# Fitting a nanobody to the strands and loops of a DUF3244 protein

The site on this DUF3244 domain-containing protein from Bacteroidales poses a mixed chemical problem. Its strands expose aromatic and aliphatic side chains, while the adjoining loops offer small polar groups and bare backbone. A binder must cover the nonpolar surface and also replace the hydrogen bonds to water that any buried polar atoms give up.

Target sequence: MSILSAITIQKKEESNPITLEGDLQAGSIRKGGNDVTAEVQGNVIVVQFHKDVGNLLVLLNNSMCDTVFQMTVNTSEQTQVYIPLSGLPSGMYTITFSNNFGTLNGNFEI

Starting nanobody: QVQLVESGGGLVRTGGSLRLSCAASGSISSDRLTKWYRQAPGLQREWIATIFNDGQKFYASSVEGRFTGSRENEETVYLYLNNLEPEDTAVYYCEVFDFETLEAYWGQGTQVTVSS

Predicted complex (target, then binder):
């Protein structure tokens, strides 16, 4: 197996970025540009916090708008979290991050 | 390795109560969470509860107020099912997720049957 083939397989299996829309900061004529990034990696979403955006409520909703997972994150204490996707049936989902200023959300498929 | 065993299911009448148990043994880190799911025949699996090690608990709106989770110790979590209805009939599963390894572990399920 060549190194190129292994890299290609890993890249396809390992990451699926989630496009996030919205803002988590006050006065944002200018978005902070990737203050939060998220991508699906196997049975988790890996979330990176590139700035302290306060306490965030994280919600995961299925296509019927049921909340299937919820947590609170203090981004002054954590720069990365894992959101478990294990056990969830295949389909379309929405992840939402919210604080006192606003929300970020994005859609992804399992 | 790791074993999860659900227990406590059974046949109860409408309005009855049960206590389900999820016992996880083996090499699982203390940074873990337990989730409860249920599945009725022919239906998609439904998430019903998450119990974090730090004491946070979250429930699906379909069971909130009737079901209560609690952690007995690192290995054992209970789910108290109160005011059961025929619609609660399902196989109930626990899942333990290990934040250090990113692995999820499942039990075999325990049947809950609620008669009218």
């Amino acid at each position: 197996m060549s190194i190129l083939s292994a890299i290609t397989i890993q890249k396809k299996e390992e990451s699926n970025p989630i496009t996030l829309e919205g803002d988590l900061q006050a006065g944002s004529i200018r978005k902070g540009g990737n203050d939060v990034t998220a991508e699906v990696q196997g049975n988790v979403i890996v979330v990176q916090f590139h700035k302290d955006v306060g306490n965030l409520l994280v919600l995961l909703n299925n296509s019927m708008c049921d909340t299937v997972f919820q947590m609170t994150v203090n981004t002054s204490e954590q720069t990365q979290v894992y959101i478990p996707l294990s056990g969830l049936p295949s389909g379309m989902y929405t992840i939402t991050f919210s604080n006192n200023f606003g929300t970020l959300n994005g859609n992804f498929e399992i | 390795q790791v074993q999860l065993v659900e227990s406590g299911g059974g046949l109860v009448r409408t309005g009855g109560s049960l206590r389900l148990s999820c016992a996880a043994s083996g090499s699982i880190s203390s940074d873990r969470l337990t989730k409860w799911y249920r599945q009725a025949p022919g239906l998609q699996r439904e998430w019903i509860a998450t119990i974090f090690n730090d004491g946070q608990k979250f429930y699906a709106s379909s069971v909130e107020g009737r079901f209560t989770g609690s952690r007995e110790n690192e290995e054992t979590v209970y789910l108290y099912l109160n005011n059961l209805e025929p619609e609660d009939t399902a196989v109930y599963y626990c899942e333990v997720f290990d934040f250090e390894t990113l692995e999820a572990y499942w039990g075999q399920g325990t049947q809950v049957t609620v008669s009218s």

All structures and outcomes here are computational predictions, and none comes from an assay. Residues are numbered sequentially along each chain, not by an antibody scheme, and belong to the nanobody unless marked as the target's.

In the starting model, K35, Y37, R45 and E95 hydrogen-bond to the loop at target S86 and G87. W47, F52 and F58 lie along target T67 to Q70, while F97, F99 and L102 of CDR3 cover target V44, Y82 and P84. Each round alters the current lead, initially this design, and is judged against it.

## Round 1: R32H

R32H, in CDR1, is expected to enhance affinity and is carried forward. Neither arginine nor histidine keeps a steady contact with the target. Elsewhere, Q44 gains a hydrogen bond to the backbone of target S90, and W47 meets target L88. Any benefit therefore seems indirect, and the contacts do not show how it arises.

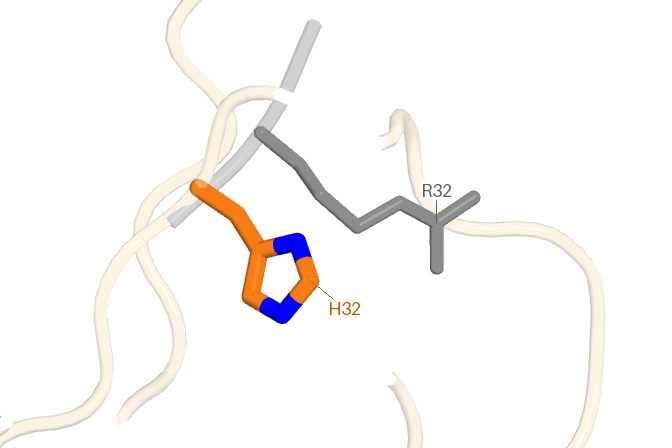
R32H, with the old side chain gray and the new one orange; target residues, blue in these close-ups, are too distant to appear here. In every panel, a dashed line is a polar contact in that particular model; only those that persist from model to model count as bonds in the text.

## Round 2: F58E

With F58E, the modelled interaction gets much weaker. The CDR2 phenylalanine rests against target T67 and Q70, whereas the glutamate variant cannot be placed reliably on the target. A likely reason is the cost of stripping water from a carboxylate where a nonpolar group used to sit.

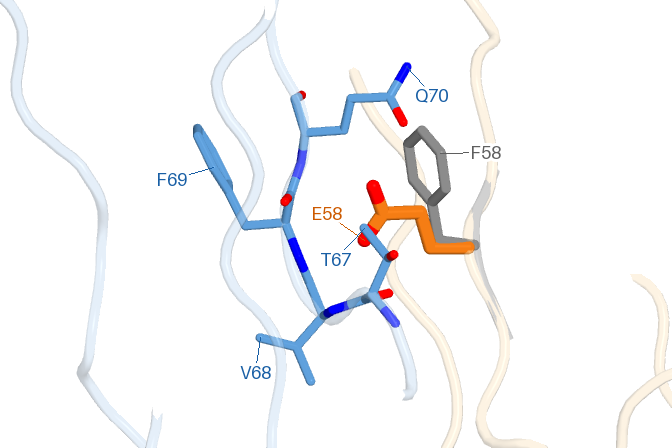
F58E overlaid on the current lead's pose, beside target T67 to Q70.

## Round 3: F99L

F99L is computed to be strongly unfavorable. The CDR3 ring spans target F69 and P84, but leucine holds neither. New contacts form, including those of F52 and F58 with target M71, yet Q44 and R45 lose their hydrogen bonds to the target loop. The smaller side chain apparently lets the whole interface shift.

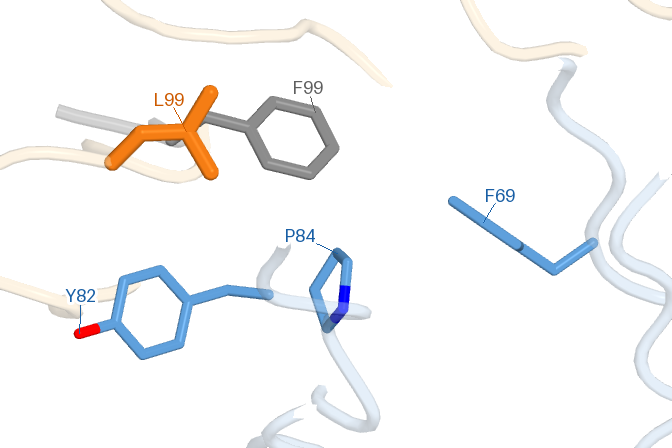
F99L with target F69, Y82 and P84.

## Round 4: L33Y/L102I

L33Y/L102I is predicted to be highly deleterious. In the current lead, L33 of CDR1 touches target F69 and L102 touches target Y82. With a bulky phenol at one site and a β-branched chain at the other, no convincing complex emerges. This round cannot separate the two effects.

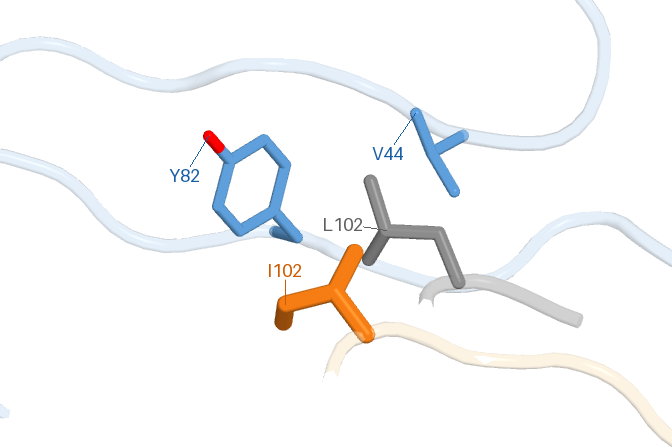
L102I with target V44 and Y82.

## Round 5: F58W/F99L

F58W/F99L is expected to reduce affinity sharply. It enlarges the ring beside target T67 and Q70 and removes the one across target F69 and P84, leaving the binding mode uncertain. F99L is damaging alone, so little can be inferred about the tryptophan.

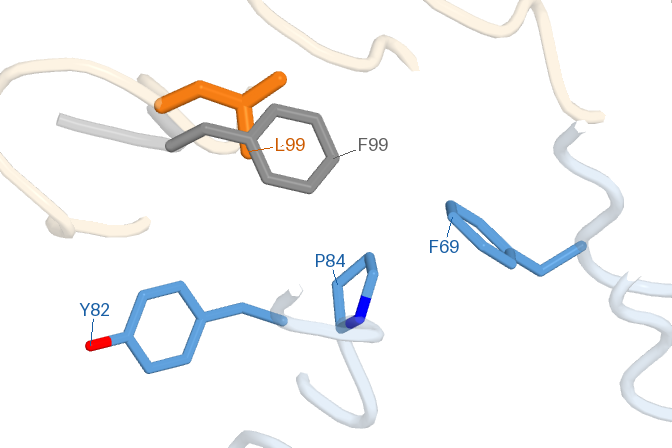
F99L superimposed on the current lead's pose, near target F69, Y82 and P84.

## Round 6: F97S/L102V

The CDR3 pair F97S/L102V greatly weakens the modelled interaction. F97 ordinarily covers target V44 and P84, with L102 against target Y82, but the variant finds no dependable orientation. Both changes remove nonpolar surface, a plausible cause, though their shares are unknown.

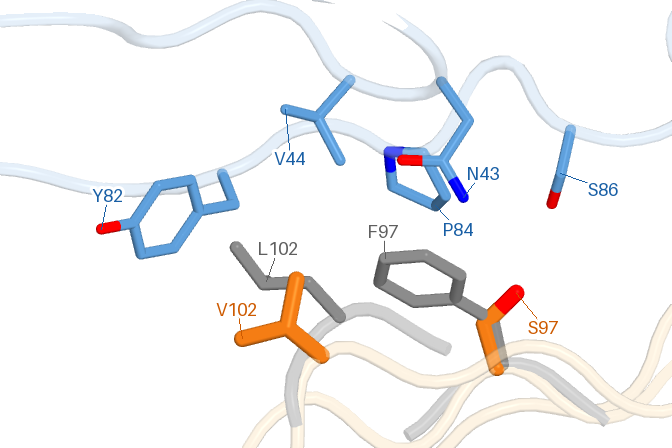
F97S/L102V laid over the current lead's pose, with target V44, Y82 and P84.

## Round 7: L33W/F97S

For L33W/F97S, the computed effect is very unfavorable. An indole replaces the leucine at target F69, and a small hydroxyl-bearing side chain replaces the ring on target V44 and P84. The resulting complex is poorly defined, which could reflect crowding, lost packing or both.

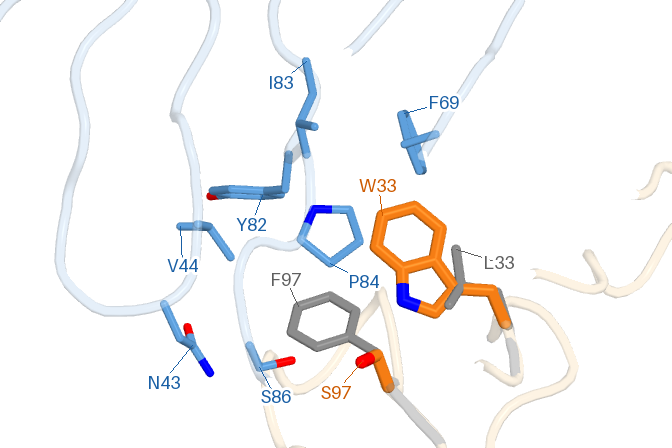
L33W/F97S on the current lead's pose, near target V44, F69 and P84.

## Round 8: L102V

L102V alone is expected to reduce affinity. Valine still reaches target Y82, but W47 loses its contact with target L88. The shorter side chain may preserve the local nonpolar contact at some cost to the fit elsewhere. The penalty is smaller than in round 6, suggesting that F97S adds harm there.

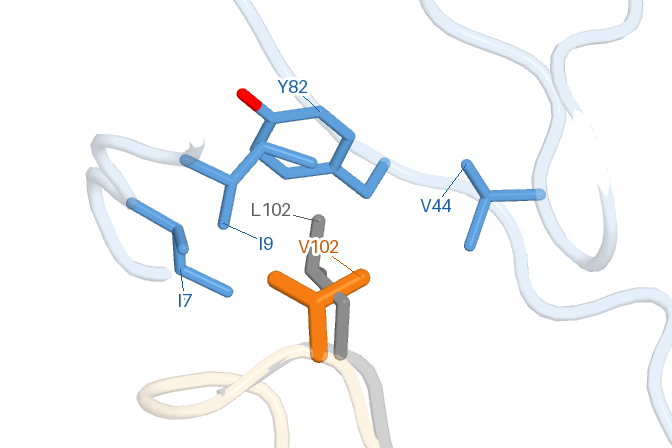
L102V beside target V44 and Y82, with the earlier binder overlaid on the new pose.

## Round 9: L102R

A large loss of affinity is predicted for L102R. Leucine's contact with target Y82 gives way to a complex with no trustworthy geometry. Although arginine can stack on aromatic rings, its length and charge seem ill suited to this spot.

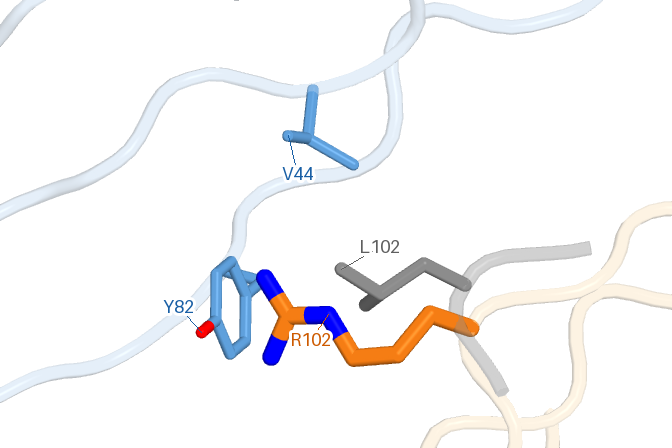
L102R placed on the current lead's pose, next to target V44 and Y82.

## Round 10: T50W/F52M

T50W/F52M, in CDR2, is computed to be strongly unfavorable. T50 hydrogen-bonds to the backbone of target V68, and F52 lies against target F69 and Q70. The variant has no reliable placement. Exchanging a small hydrogen-bonding residue for a bulky indole could explain this, as could losing the ring at 52.

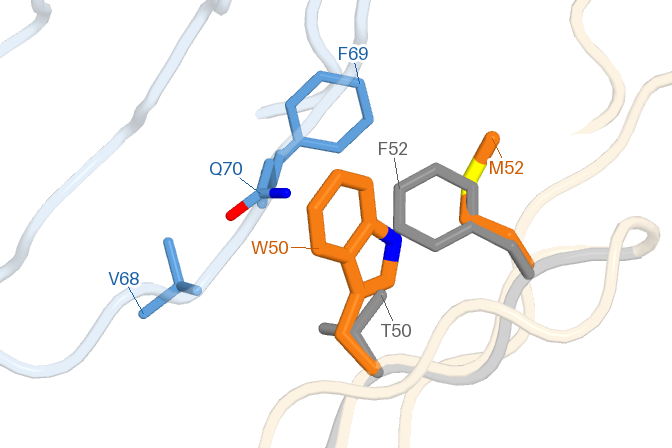
T50W/F52M overlaid on the current lead's pose, along target V68, F69 and Q70.

## Round 11: K35G

After K35G, in CDR1, the modelled interaction is far weaker. Lysine donates a hydrogen bond to the backbone of target S86, and with glycine the docking becomes uncertain. Loss of that bond is a likely cause, although glycine may also loosen the nanobody's own backbone.

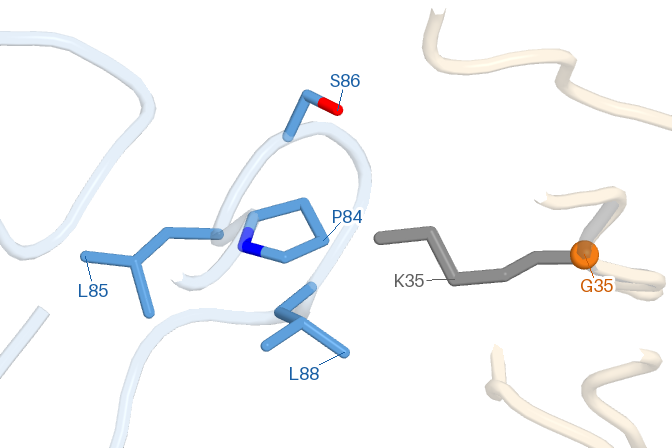
K35G on the current lead's pose, facing target P84, L85, S86 and L88.

## Round 12: F58M/F97Y

F58M/F97Y is predicted to be severely deleterious. It puts a flexible chain beside target T67 and Q70 and adds a hydroxyl to the ring on target V44 and P84. Both changes are chemically modest, yet no clear binding mode survives. Burying the hydroxyl might be costly, but neither change is isolated.

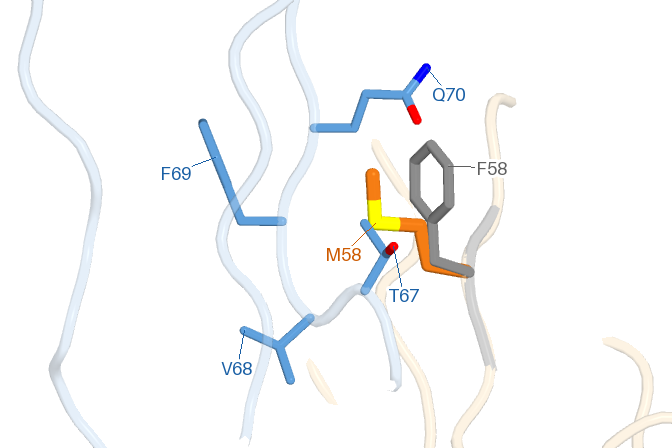
F58M superimposed on the current lead's pose, beside target T67 to Q70.

## Round 13: K35W/F97I

Expected affinity falls steeply with K35W/F97I. The pair removes both the amine that bonds to target S86 and the flat ring over target V44 and P84. The predicted arrangement is too uncertain to show new contacts, and either loss could be responsible.

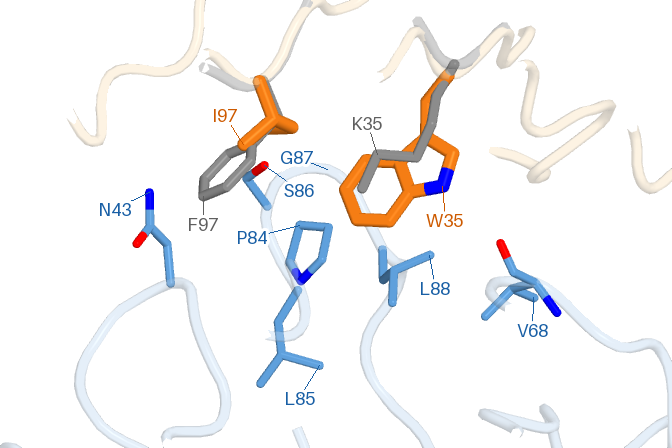
K35W/F97I laid over the current lead's pose, near target P84 to L88.

## Round 14: F58Y/F99V

F58Y/F99V makes the modelled interaction much weaker. The ring at target T67 and Q70 gains a hydroxyl, the one spanning target F69 and P84 disappears, and no credible pose results. Round 3 makes valine a reasonable suspect without clearing the tyrosine.

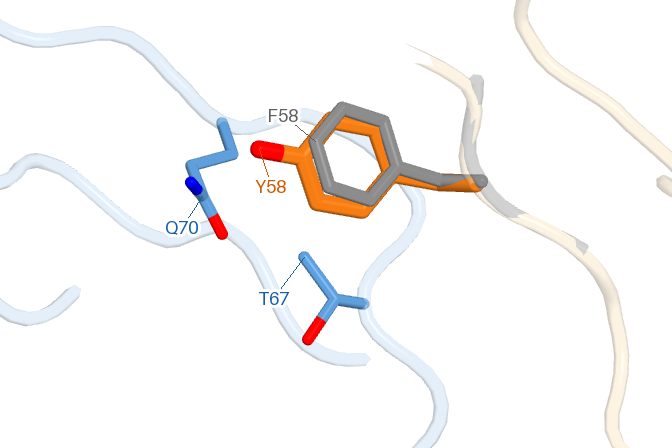
F58Y on the current lead's pose, with target T67 and Q70.

## Round 15: L33Y

On its own, L33Y is computed to be highly unfavorable. Leucine sits against target F69, whereas the tyrosine variant lacks a well-defined pose, perhaps because the rigid phenol is too large. This change could suffice to explain round 4, leaving the effect of L102I open.

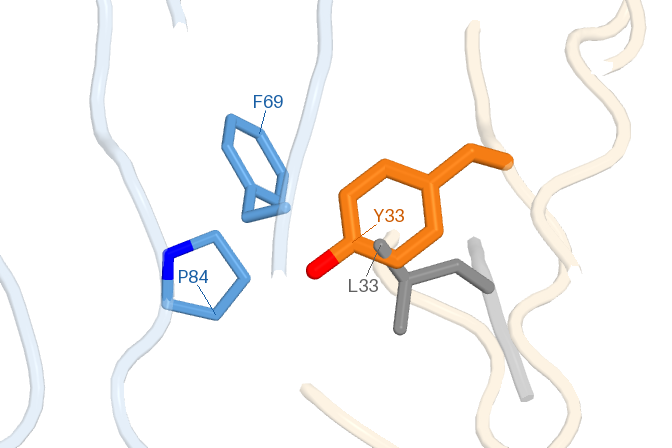
L33Y with target F69 and P84.

## Round 16: F52Y/Q56K

F52Y/Q56K, in CDR2, is predicted to be beneficial, and both changes join R32H in the current lead. Y52 keeps the ring contacts with target F69 and Q70 and adds a hydrogen bond to the latter's backbone. Q56 only grazes target Q70, and K56 has no lasting contact. The new bond is the likelier explanation, but neither change is tested alone.

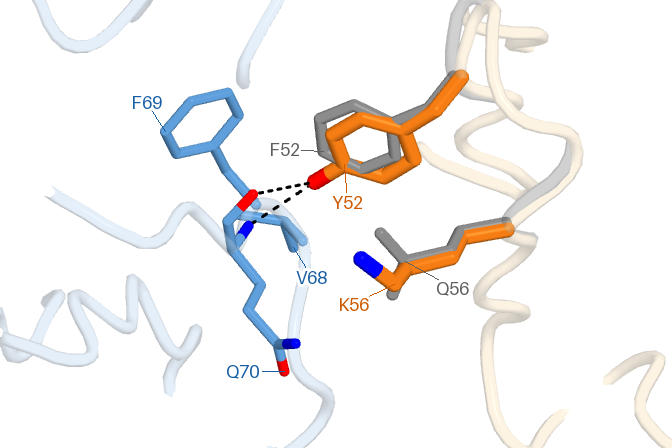
F52Y/Q56K near target V68, F69 and Q70, with the earlier binder overlaid on the new pose.

## Round 17: F58L

With F58L, the modelled interaction gets stronger, and the change is kept. Leucine retains the contacts with target T67 and Q70 and also reaches target F69, although W47 no longer lies against target T67, nor Y52 against target Q70. Set beside F58E, this suggests that the position rewards a well-fitting nonpolar group and does not require a ring.

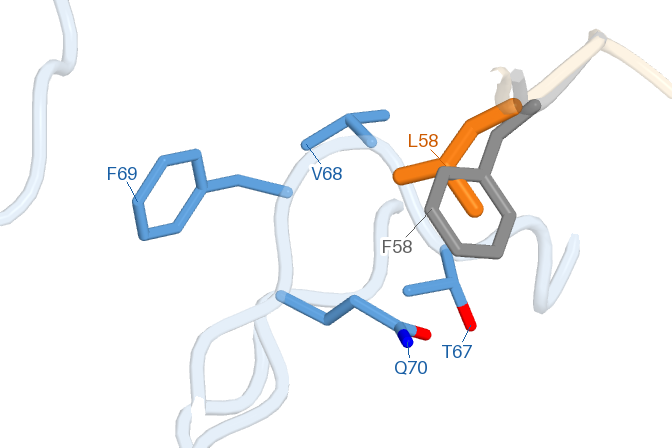
F58L with target T67, V68, F69 and Q70.

## The resulting design: R32H/F52Y/Q56K/F58L

The best design overall carries R32H/F52Y/Q56K/F58L. Its interface is predicted with confidence, and its modelled interaction is far stronger than that of the starting nanobody.

Final sequence: QVQLVESGGGLVRTGGSLRLSCAASGSISSDHLTKWYRQAPGLQREWIATIYNDGKKLYASSVEGRFTGSRENEETVYLYLNNLEPEDTAVYYCEVFDFETLEAYWGQGTQVTVSS

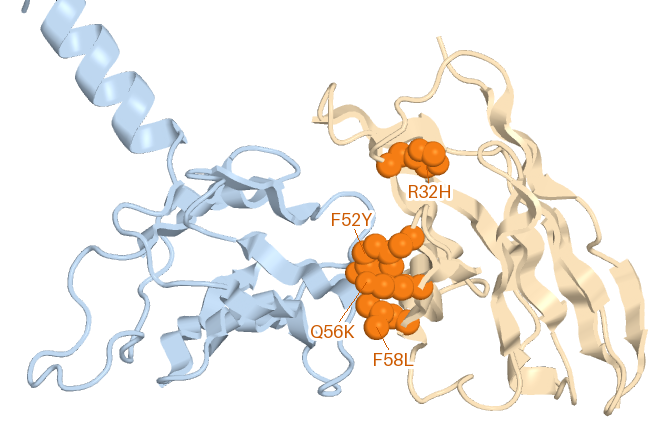
The whole complex, with the target pale blue, the nanobody pale orange and the R32H/F52Y/Q56K/F58L side chains as orange spheres.

## What this target asks of a binder

Over target V44, F69, Y82 and P84, the predictions favor nonpolar side chains of particular shapes: phenylalanine at 99, leucine at 33 and 102, and probably phenylalanine at 97, which is changed only in pairs. Along target T67 to Q70, they favor leucine at 58 beside the backbone hydrogen bonds of T50 and Y52, the latter introduced together with K56. Histidine is preferred to arginine at 32, without direct contact.

In the final model, K35, Y37, Q44, R45 and E95 hold the loop from target S86 to S90 through hydrogen bonds, mostly to its backbone. Only K35 among them is varied, and the predictions favor keeping it. W47 and W106 add packing, and S61 bonds to target D66, all untested.

The predictions argue against glutamate at 58, arginine or valine at 102, a large aromatic at 33, and removal of the ring at 99 or the lysine at 35.